# An antibody Fv against a DUF3231 family protein

The target, a DUF3231 family protein from Bacillaceae: MPESPRLSSSEIGILWMTYQQKTMVLMMLEYFIEKADDEEAKKIMTEVQVQIQPYIQKIEELFKAENIAVPIGFTKEDVNKEVPKLYDNGFDIMLLRMLKEISMGMHTLNITMTYRADITMMFRELTQNTQKFYDDCTQYLLEKGLLPRSPYVATQKPVEHVKGTNYLGVQFERKAGTEYS

The starting Fv: VH: QVQLVQSGAEVKKPGASVKVSCRASGYKPDVYIISWVRQAPGQGLEWMGWILNISDLSDYSQKLQGRVTMTTDTSTNTVYMELRTLQSDDTAVYYCARPSLLLGTTSEDWRMAVWGQGTTVTVSS VL: DVVMTQSPLSLPVTLGQPASISCRSSQSLDMVLFGTLLNWFQQGPGQSPRRLIYKGSIRDSGVPDRFSGSGSGTDFTLKISRVEAEDVGVYYCMQARDFKLTFGGGTKVEIK

Modelled complex:
């Protein structure tokens, strides 16, 4: 019997959503780890997988303690490891980085909806871990020359043409994948 | 299929260190957790910690925190467990094992728990 | 930490008779995503442990059908329907919920 108060409706909602997201990421990583050719990518993805599992289990415990039905999240039946790899090297880490970008924002927002100290701490830990893994993915992509970057903004220093192509009014030189511009 | 082969028996004096190796081989290289478990003579099984087979990401039992270090050498598929500041009550058989599932693998290999043959470490004054 | 309590600690049995070993955990081992995280191991004299049962009730490959696991939540049972001489050894239950493994104290099975 926890000494904490019961979970609020907002806490139940954010725990429910987090459970779905983490089970989805876990199953996605099972496929990507199976197909990974690069050991550093495999290392990053495995460390994420190991970090996520205890939080999934803790959320199940919290719901059981409140007599709340644990949702059906994503399971092993939602992944098929026999499907051939249909993407270039680095796509796995690019996708993971994007998901960590999204979840970093979500975990931080979720803190504002917590009232129990253990739930607040859970989302603070998730935020910190997500920031670390986002950085790991970023560093990996930088080292591989695969990081899509936003265009440079013209500054005090002239750029041979950036004309017409700056974000203040143009189409300009572009890197593939402008997710951050 | 994964097989775990450990280094040979060691005799140590109190205050010394021991480093036990555990080499894994298998027909489908995969990511898994290696757990270290020891068994003192006539006693039950005591969990020491775990390490990933592809990185030094690890965790240790609170009892052994500060005295144990686990590392991995991915080029040889070998993990190491080092226990420092040995005392007589560290005399035990030390096992490396895959006794539990790392979530995210569906390989049939993980369903078969694999234990190393054990490494006897004797600490005598 | 999850505490595992086994009983009995010693189990002398007559050849051909059934044996039953109980294991209790301080927290539920039933997980929706991961199943029941309870394993049973057998350790013969001078040998490494060998897994008999995983997920509470599933026999490992090569384990005779006289071994069966049952139970859920916090209460689990290993049964040997007909004890044979080769079944002598110590039996352990184990949980693996948080990668931190916790073992029962062991049950020594001996032939009377």
């Amino acid at each position: 019997m926890p000494e904490s108060p019961r979970l609020s409706s907002s806490e139940i909602g954010i725990l429910w959503m987090t459970y779905q997201q983490k089970t989805m990421v876990l199953m996605m990583l099972e496929y990507f780890i199976e197909k990974a050719d690069d050991e550093e990518a495999k290392k990053i993805m495995t460390e994420v997988q190991v970090q996520i599992q205890p939080y999934i289990q803790k959320i199940e415990e919290l719901f059981k303690a409140e007599n709340i039905a644990v949702p059906i999240g994503f399971t092993k039946e939602d992944v098929n490891k026999e499907v051939p790899k249909l993407y270039d090297n680095g796509f796995d880490i690019m996708l993971l980085r994007m998901l960590k970008e999204i979840s970093m924002g979500m975990h931080t927002l979720n803190i504002t909806m917590t009232y129990r100290a253990d739930i607040t701490m859970m989302f603070r830990e998730l935020t910190q871990n997500t920031q670390k893994f986002y950085d790991d993915c970023t560093q990996y992509l930088l080292e591989k020359g695969l990081l899509p970057r936003s265009p440079y903004v013209a500054t005090q220093k002239p750029v041979e043409h950036v004309k017409g192509t700056n974000y203040l009014g143009v189409q300009f030189e572009r890197k593939a994948g402008t997710e951050y511009s | 299929q994964v097989q775990l082969v450990q280094s040979g028996a060691e005799v140590k004096k109190p205050g010394a260190s021991v480093k036990v190796s555990c080499r894994a081989s298998g027909y489908k290289p995969d990511v898994y957790i290696i757990s270290w478990v020891r068994q003192a003579p006539g006693q039950g099984l005591e969990w020491m910690g775990w390490i990933l087979n592809i990185s030094d990401l690890s965790d240790y039992s609170q009892k052994l925190q500060g005295r144990v270090t686990m590392t991995t050498d991915t080029s040889t598929n070998t993990v190491y467990m080092e226990l420092r500041t040995l005392q007589s009550d560290d005399t035990a058989v030390y096992y490396c094992a895959r006794p539990s599932l790392l979530l995210g693998t569906t390989s049939e290999d993980w369903r078969m728990a694999v234990w190393g043959q054990g490494t006897t470490v004797t600490v005598s004054s | 930490d999850v505490v595992m309590t086994q009983s009995p600690l010693s189990l002398p049995v007559t050849l051909g008779q059934p044996a039953s070993i109980s294991c209790r955990s301080s927290q539920s081992l039933d997980m929706v995503l991961f199943g029941t995280l309870l394993n049973w191991f057998q350790q013969g004299p001078g040998q490494s442990p060998r897994r008999l049962i995983y997920k509470g009730s599933i026999r490992d490959s090569g384990v005779p059908d006289r071994f069966s696991g049952s139970g859920s939540g916090t209460d689990f049972t290993l049964k040997i329907s007909r004890v044979e001489a080769e079944d002598v050894g110590v039996y352990y239950c184990m949980q693996a919920r948080d990668f931190k493994l916790t073992f029962g104290g062991g049950t020594k099975v001996e032939i009377k």

The site is mostly helical. Target residues T46, V50, Q53 and Q57 run along its middle, flanked by K42, K43 and E47 at one end and E60 and E61 at the other, with L26, M27 and E30 alongside. Binder residues are labelled VH or VL and numbered sequentially along each chain; unlabelled residues are the target's. All structures and binding effects here come from computation, and none has been measured.

## Round 1: VH L52D + G104N

Predicted binding falls sharply with VH L52D + G104N. In the starting design, VH L52 rests against T46, while VH G104 grazes E30 and Q49. The variant has no reliable pose, so neither substitution can be singled out.

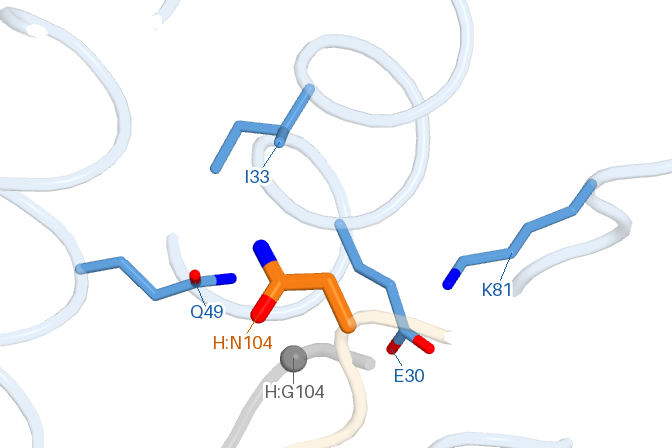
VH G104N, overlaid on the earlier pose near E30, I33, Q49 and K81, with the old side chain gray, the new one orange and target residues blue. Dashes in these pictures mark polar contacts in a single prediction; a bond that most other predictions lack is treated as absent in the text.

## Round 2: VH L103Y

VH L103Y is predicted to weaken binding relative to the running best. Tyrosine retains the leucine's packing and backbone hydrogen bond with Q53, but the pose shifts and VH T106 loses its hold on E30. The larger ring may be hard to accommodate.

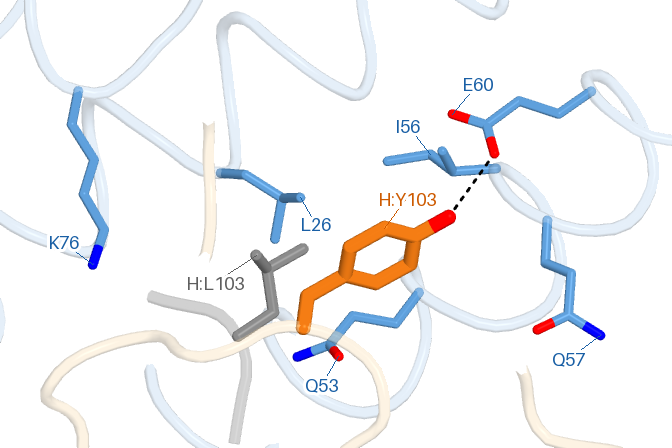
VH L103Y with target L26, Q53, I56 and Q57.

## Round 3: VH I54W

With VH I54W included, the binder is expected to underperform the running best by far. Isoleucine lies against K42 and K43, whose long side chains offer nonpolar surface. Tryptophan yields no dependable pose, possibly because it is too bulky.

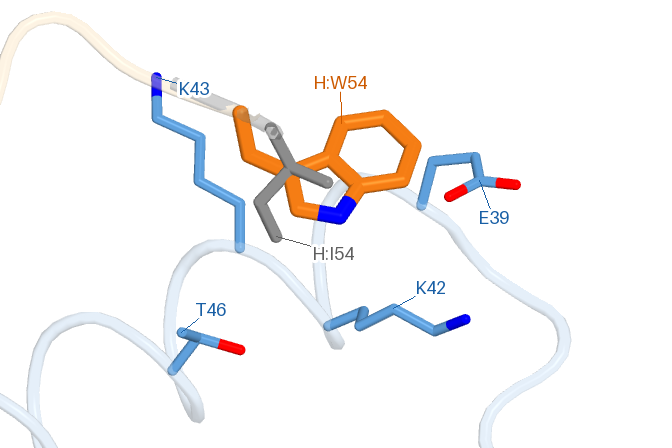
VH I54W with target E39, K42, K43 and T46.

## Round 4: VH P99T + G104S

The VH P99T + G104S variant is predicted to gain affinity and becomes the running best. Neither residue at VH 99 holds a steady contact, and VH S104 only brushes E30 and K76. Elsewhere, VH L101 gains packing on V50 and VL M31 on E60, while VH T106 releases E30. Replacing proline and glycine may reshape CDR-H3, but their contributions cannot be separated.

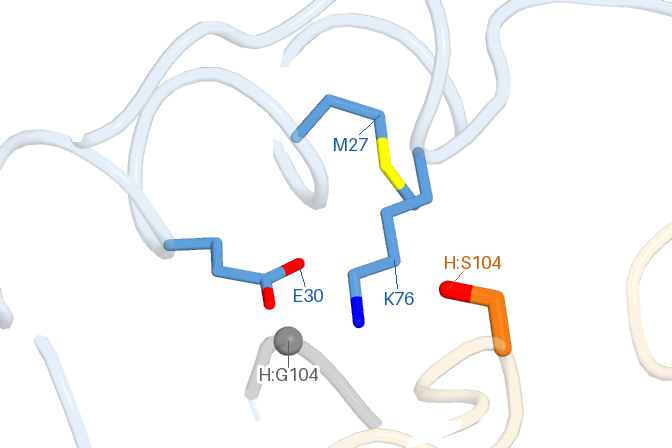
VH G104S near target M27, E30 and K76, with the old binder overlaid on the new pose.

## Round 5: VH L52S

Computed binding decreases with VH L52S. Serine hardly reaches T46, which leucine packed against, and VH S55 loses its hydrogen bond to E47. New salt bridges, VH D30 to K42 and VH D56 to K43, apparently cannot compensate. The position seems to need nonpolar bulk.

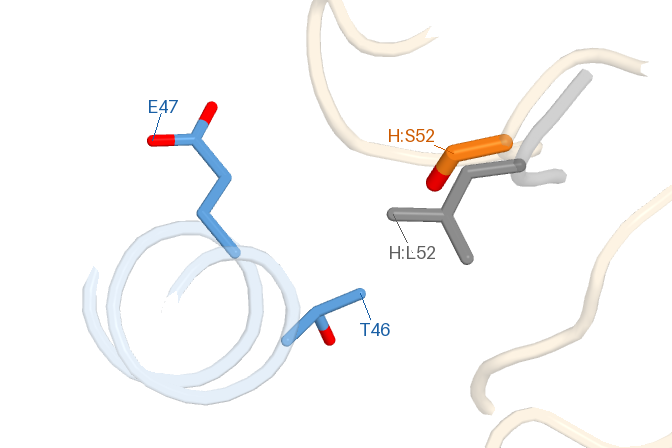
VH L52S with target T46 and E47.

## Round 6: VH T106S

VH T106S leaves predicted binding about unchanged relative to the running best. The threonine no longer engages the target consistently, and neither does serine, so the lost methyl group probably matters little.

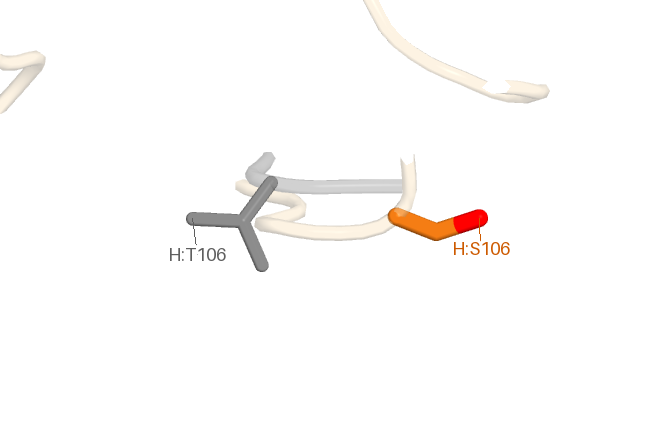
VH T106S, with the old binder overlaid on the new pose and no target residue close enough to draw.

## Round 7: VL F34I

Carrying VL F34I, the binder should track the running best closely in predicted affinity. Phenylalanine packs against L26 and Q57, whereas isoleucine makes no lasting contact. The contacts do not explain why this loss is tolerated.

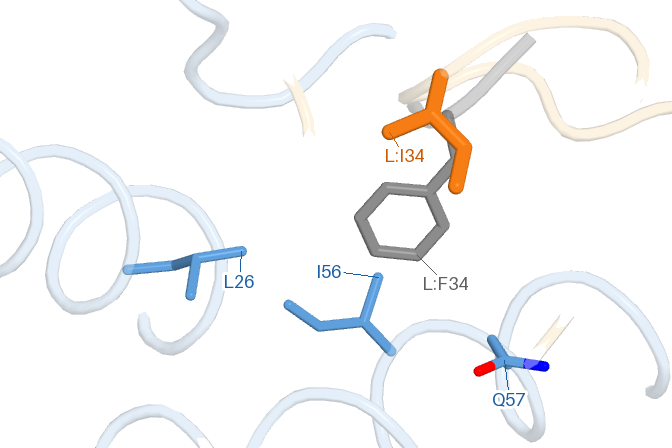
VL F34I with target L26, I56 and Q57.

## Round 8: VL D98G

The VL D98G variant is expected to gain affinity and takes over as the running best. Aspartate only skims Q57; glycine forms a backbone hydrogen bond to it, replacing the one from VL R97. Added backbone freedom may help, as may removing a negative charge near the acidic E60 and E61.

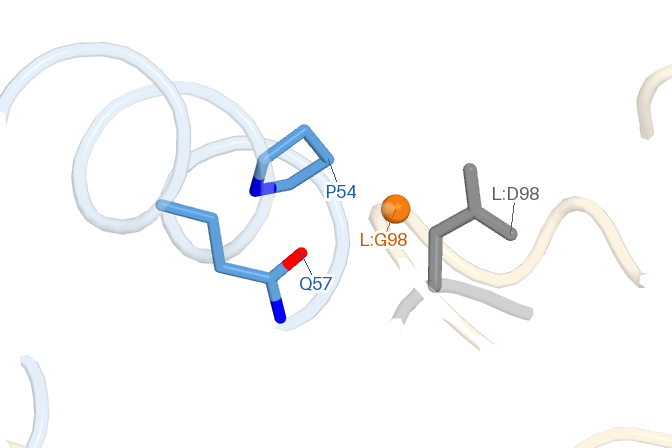
VL D98G with target P54 and Q57.

## Round 9: VL F99A

Modelled binding drops steeply with VL F99A. The ring covers V50 and Q53, and alanine keeps neither contact. VH L101 also leaves V50, and VH L103 leaves L26 and M27, suggesting that this phenylalanine supports the packing of CDR-H3 as well as its own.

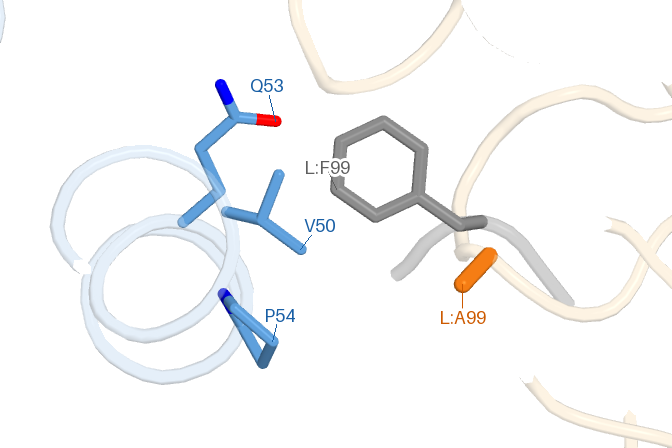
VL F99A with target V50, Q53 and P54.

## Round 10: VL F34S

For VL F34S, the prediction is weaker binding than the running best. Phenylalanine here touches L26, Q53, I56 and Q57, and serine holds none of them. VH L103 trades L26 and M27 for Q53, and VH I54 loses T46. Since isoleucine was tolerated on an earlier background, nonpolar bulk probably matters more than aromaticity.

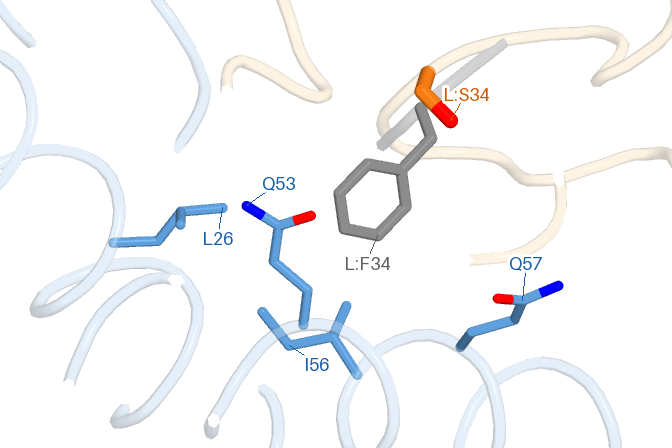
VL F34S with target L26, Q53, I56 and Q57.

## Round 11: VH I54T + L101H

With VH I54T + L101H in place, the binder is predicted to underperform the running best. Histidine preserves the leucine's contacts with V50 and Q53, adding packing on T46 and a hydrogen bond to Q49. Threonine gives up the isoleucine's packing on K42, K43 and T46, merely grazing K43. That loss is a plausible cause, though neither substitution is tested alone.

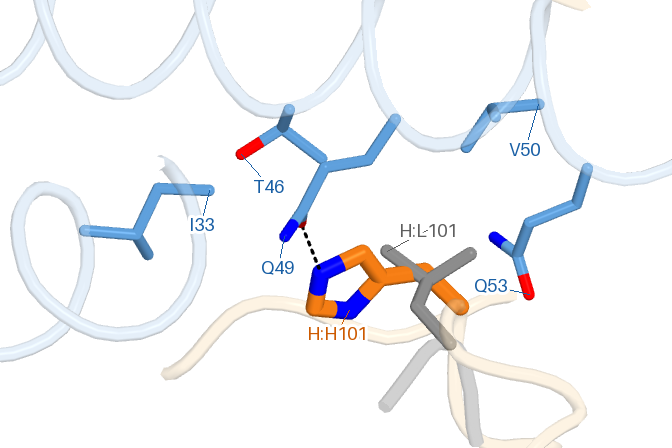
VH L101H with target T46, Q49, V50 and Q53.

## Round 12: VH D30N + V31H

The VH D30N + V31H variant is expected to keep roughly the affinity of the running best, and is not retained. Asparagine turns a salt bridge with K42 into a hydrogen bond. Histidine exchanges the valine's packing on K42 for I33 and T46, and hydrogen-bonds to Q49. New contacts need not bring a net gain.

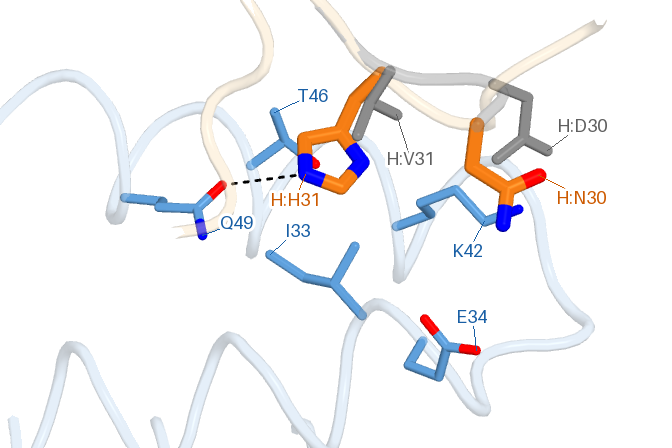
VH D30N + V31H with target I33, K42, T46 and Q49.

## Round 13: VH W50L + VL F99L

Predicted binding decreases greatly with VH W50L + VL F99L. Both original rings press on V50. VH L50 loses that contact, while VL L99 keeps it but lets go of Q53. CDR-H3 also loses hydrogen bonds to Q53 and E30. Leucines seem too small to replace both rings, although the cost of each is unresolved.

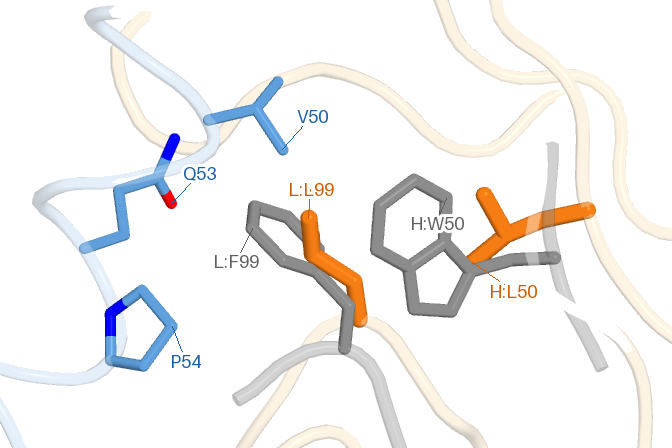
VH W50L + VL F99L with target V50, Q53 and P54.

## Round 14: VL M31Y

VL M31Y improves predicted binding relative to the running best and is carried forward. Tyrosine keeps the methionine's packing on Q57 and E60, extends it to E61, and hydrogen-bonds to E61, as VL Q27 now does too. A ring bearing a hydroxyl seems well suited to glutamates, with their nonpolar stems and charged tips.

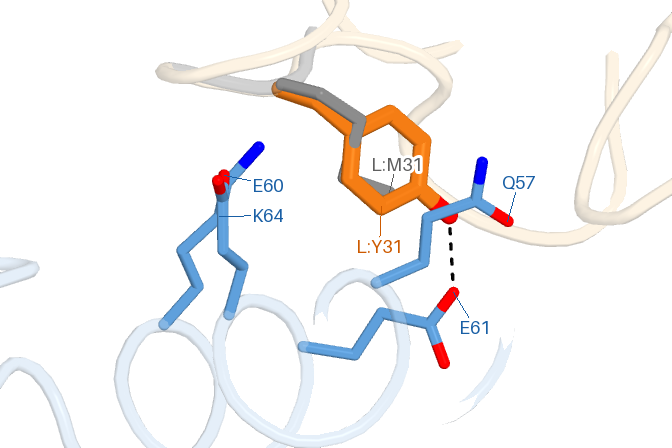
VL M31Y with target Q57, E60, E61 and K64.

## Round 15: VH L102G

With VH L102G included, the binder is expected to stay level with the running best. The leucine's packing on E30 dwindles to glancing contact with E30 and Q49, and VH S104 loses a backbone hydrogen bond to E30. VH D30 loses both its K42 salt bridge and its unfavorable proximity to E39. VL F34 regains L26, perhaps offsetting the losses.

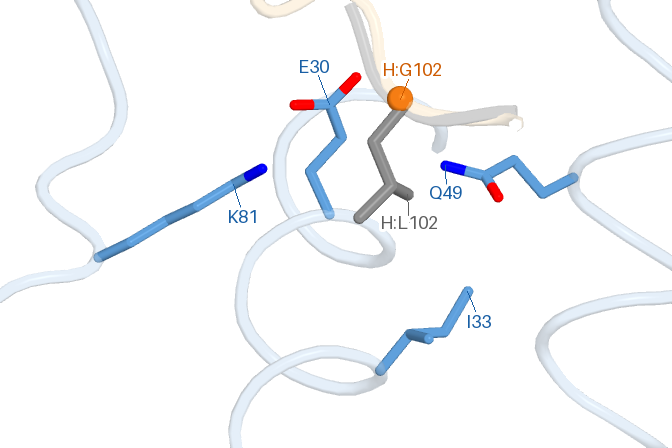
VH L102G with target E30, I33, Q49 and K81.

## Round 16: VL L33A

The VL L33A variant is predicted to hold about the same affinity as the running best. Alanine forfeits packing on I56 and T75 but preserves the backbone hydrogen bond to E60. The main chain may be what counts here.

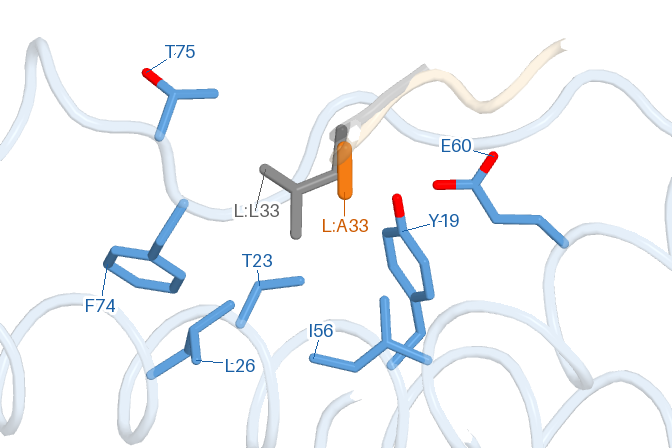
VL L33A with target I56, E60 and T75.

## Round 17: VH D30N

Computed binding shows no clear change with VH D30N alone. Aspartate pairs with K42 but also sits near the like-charged E39; neutral asparagine only brushes K42, and VH I33 gains packing on V50. The lost attraction and the relieved repulsion may roughly cancel.

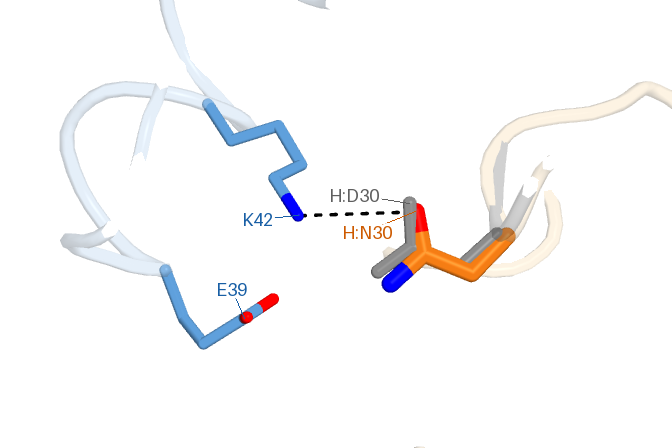
VH D30N with target E39 and K42.

## The final design

The overall best is the round 14 design, combining VH P99T + G104S with VL M31Y + D98G: VH: QVQLVQSGAEVKKPGASVKVSCRASGYKPDVYIISWVRQAPGQGLEWMGWILNISDLSDYSQKLQGRVTMTTDTSTNTVYMELRTLQSDDTAVYYCARTSLLLSTTSEDWRMAVWGQGTTVTVSS VL: DVVMTQSPLSLPVTLGQPASISCRSSQSLDYVLFGTLLNWFQQGPGQSPRRLIYKGSIRDSGVPDRFSGSGSGTDFTLKISRVEAEDVGVYYCMQARGFKLTFGGGTKVEIK

It is predicted to bind far better than the start, with a confidently modelled interface. In this model, VH S104 hydrogen-bonds to E30 and K81.

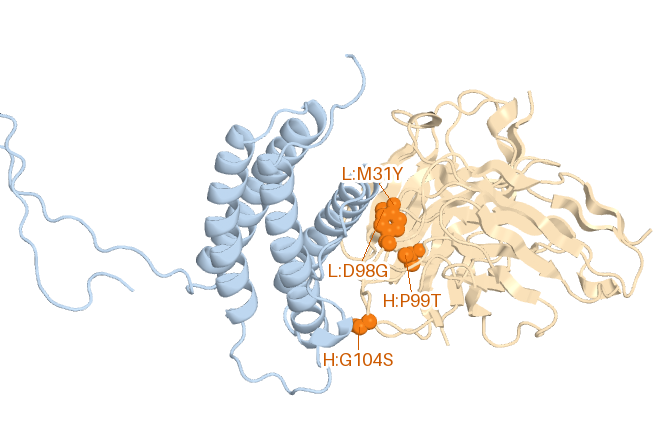
The final complex, with the target pale blue, the binder pale orange and side chains that differ from the start shown as orange spheres.

## What the target wants from a binder

The predictions favor nonpolar cover along the central helix: aromatic VL F99 and VH W50 around V50, with VH L101 beside them, VH L52 on T46, and medium-sized VH I54 against K42 and K43. Near L26, they favor leucine over tyrosine at VH 103 and a sizeable hydrophobic residue at VL 34.

At the polar edges, they favor tyrosine at VL 31 for E60 and E61, glycine at VL 98 for a backbone bond to Q57, and VH T99 and S104 as a pair in CDR-H3. VH 30, 102 and 106 and VL 33 tolerate the replacements tried.

The changes to avoid, by these predictions, are shrinking the rings around V50, putting small polar residues at VH 52 or VL 34, and forcing large aromatics into VH 54 or 103.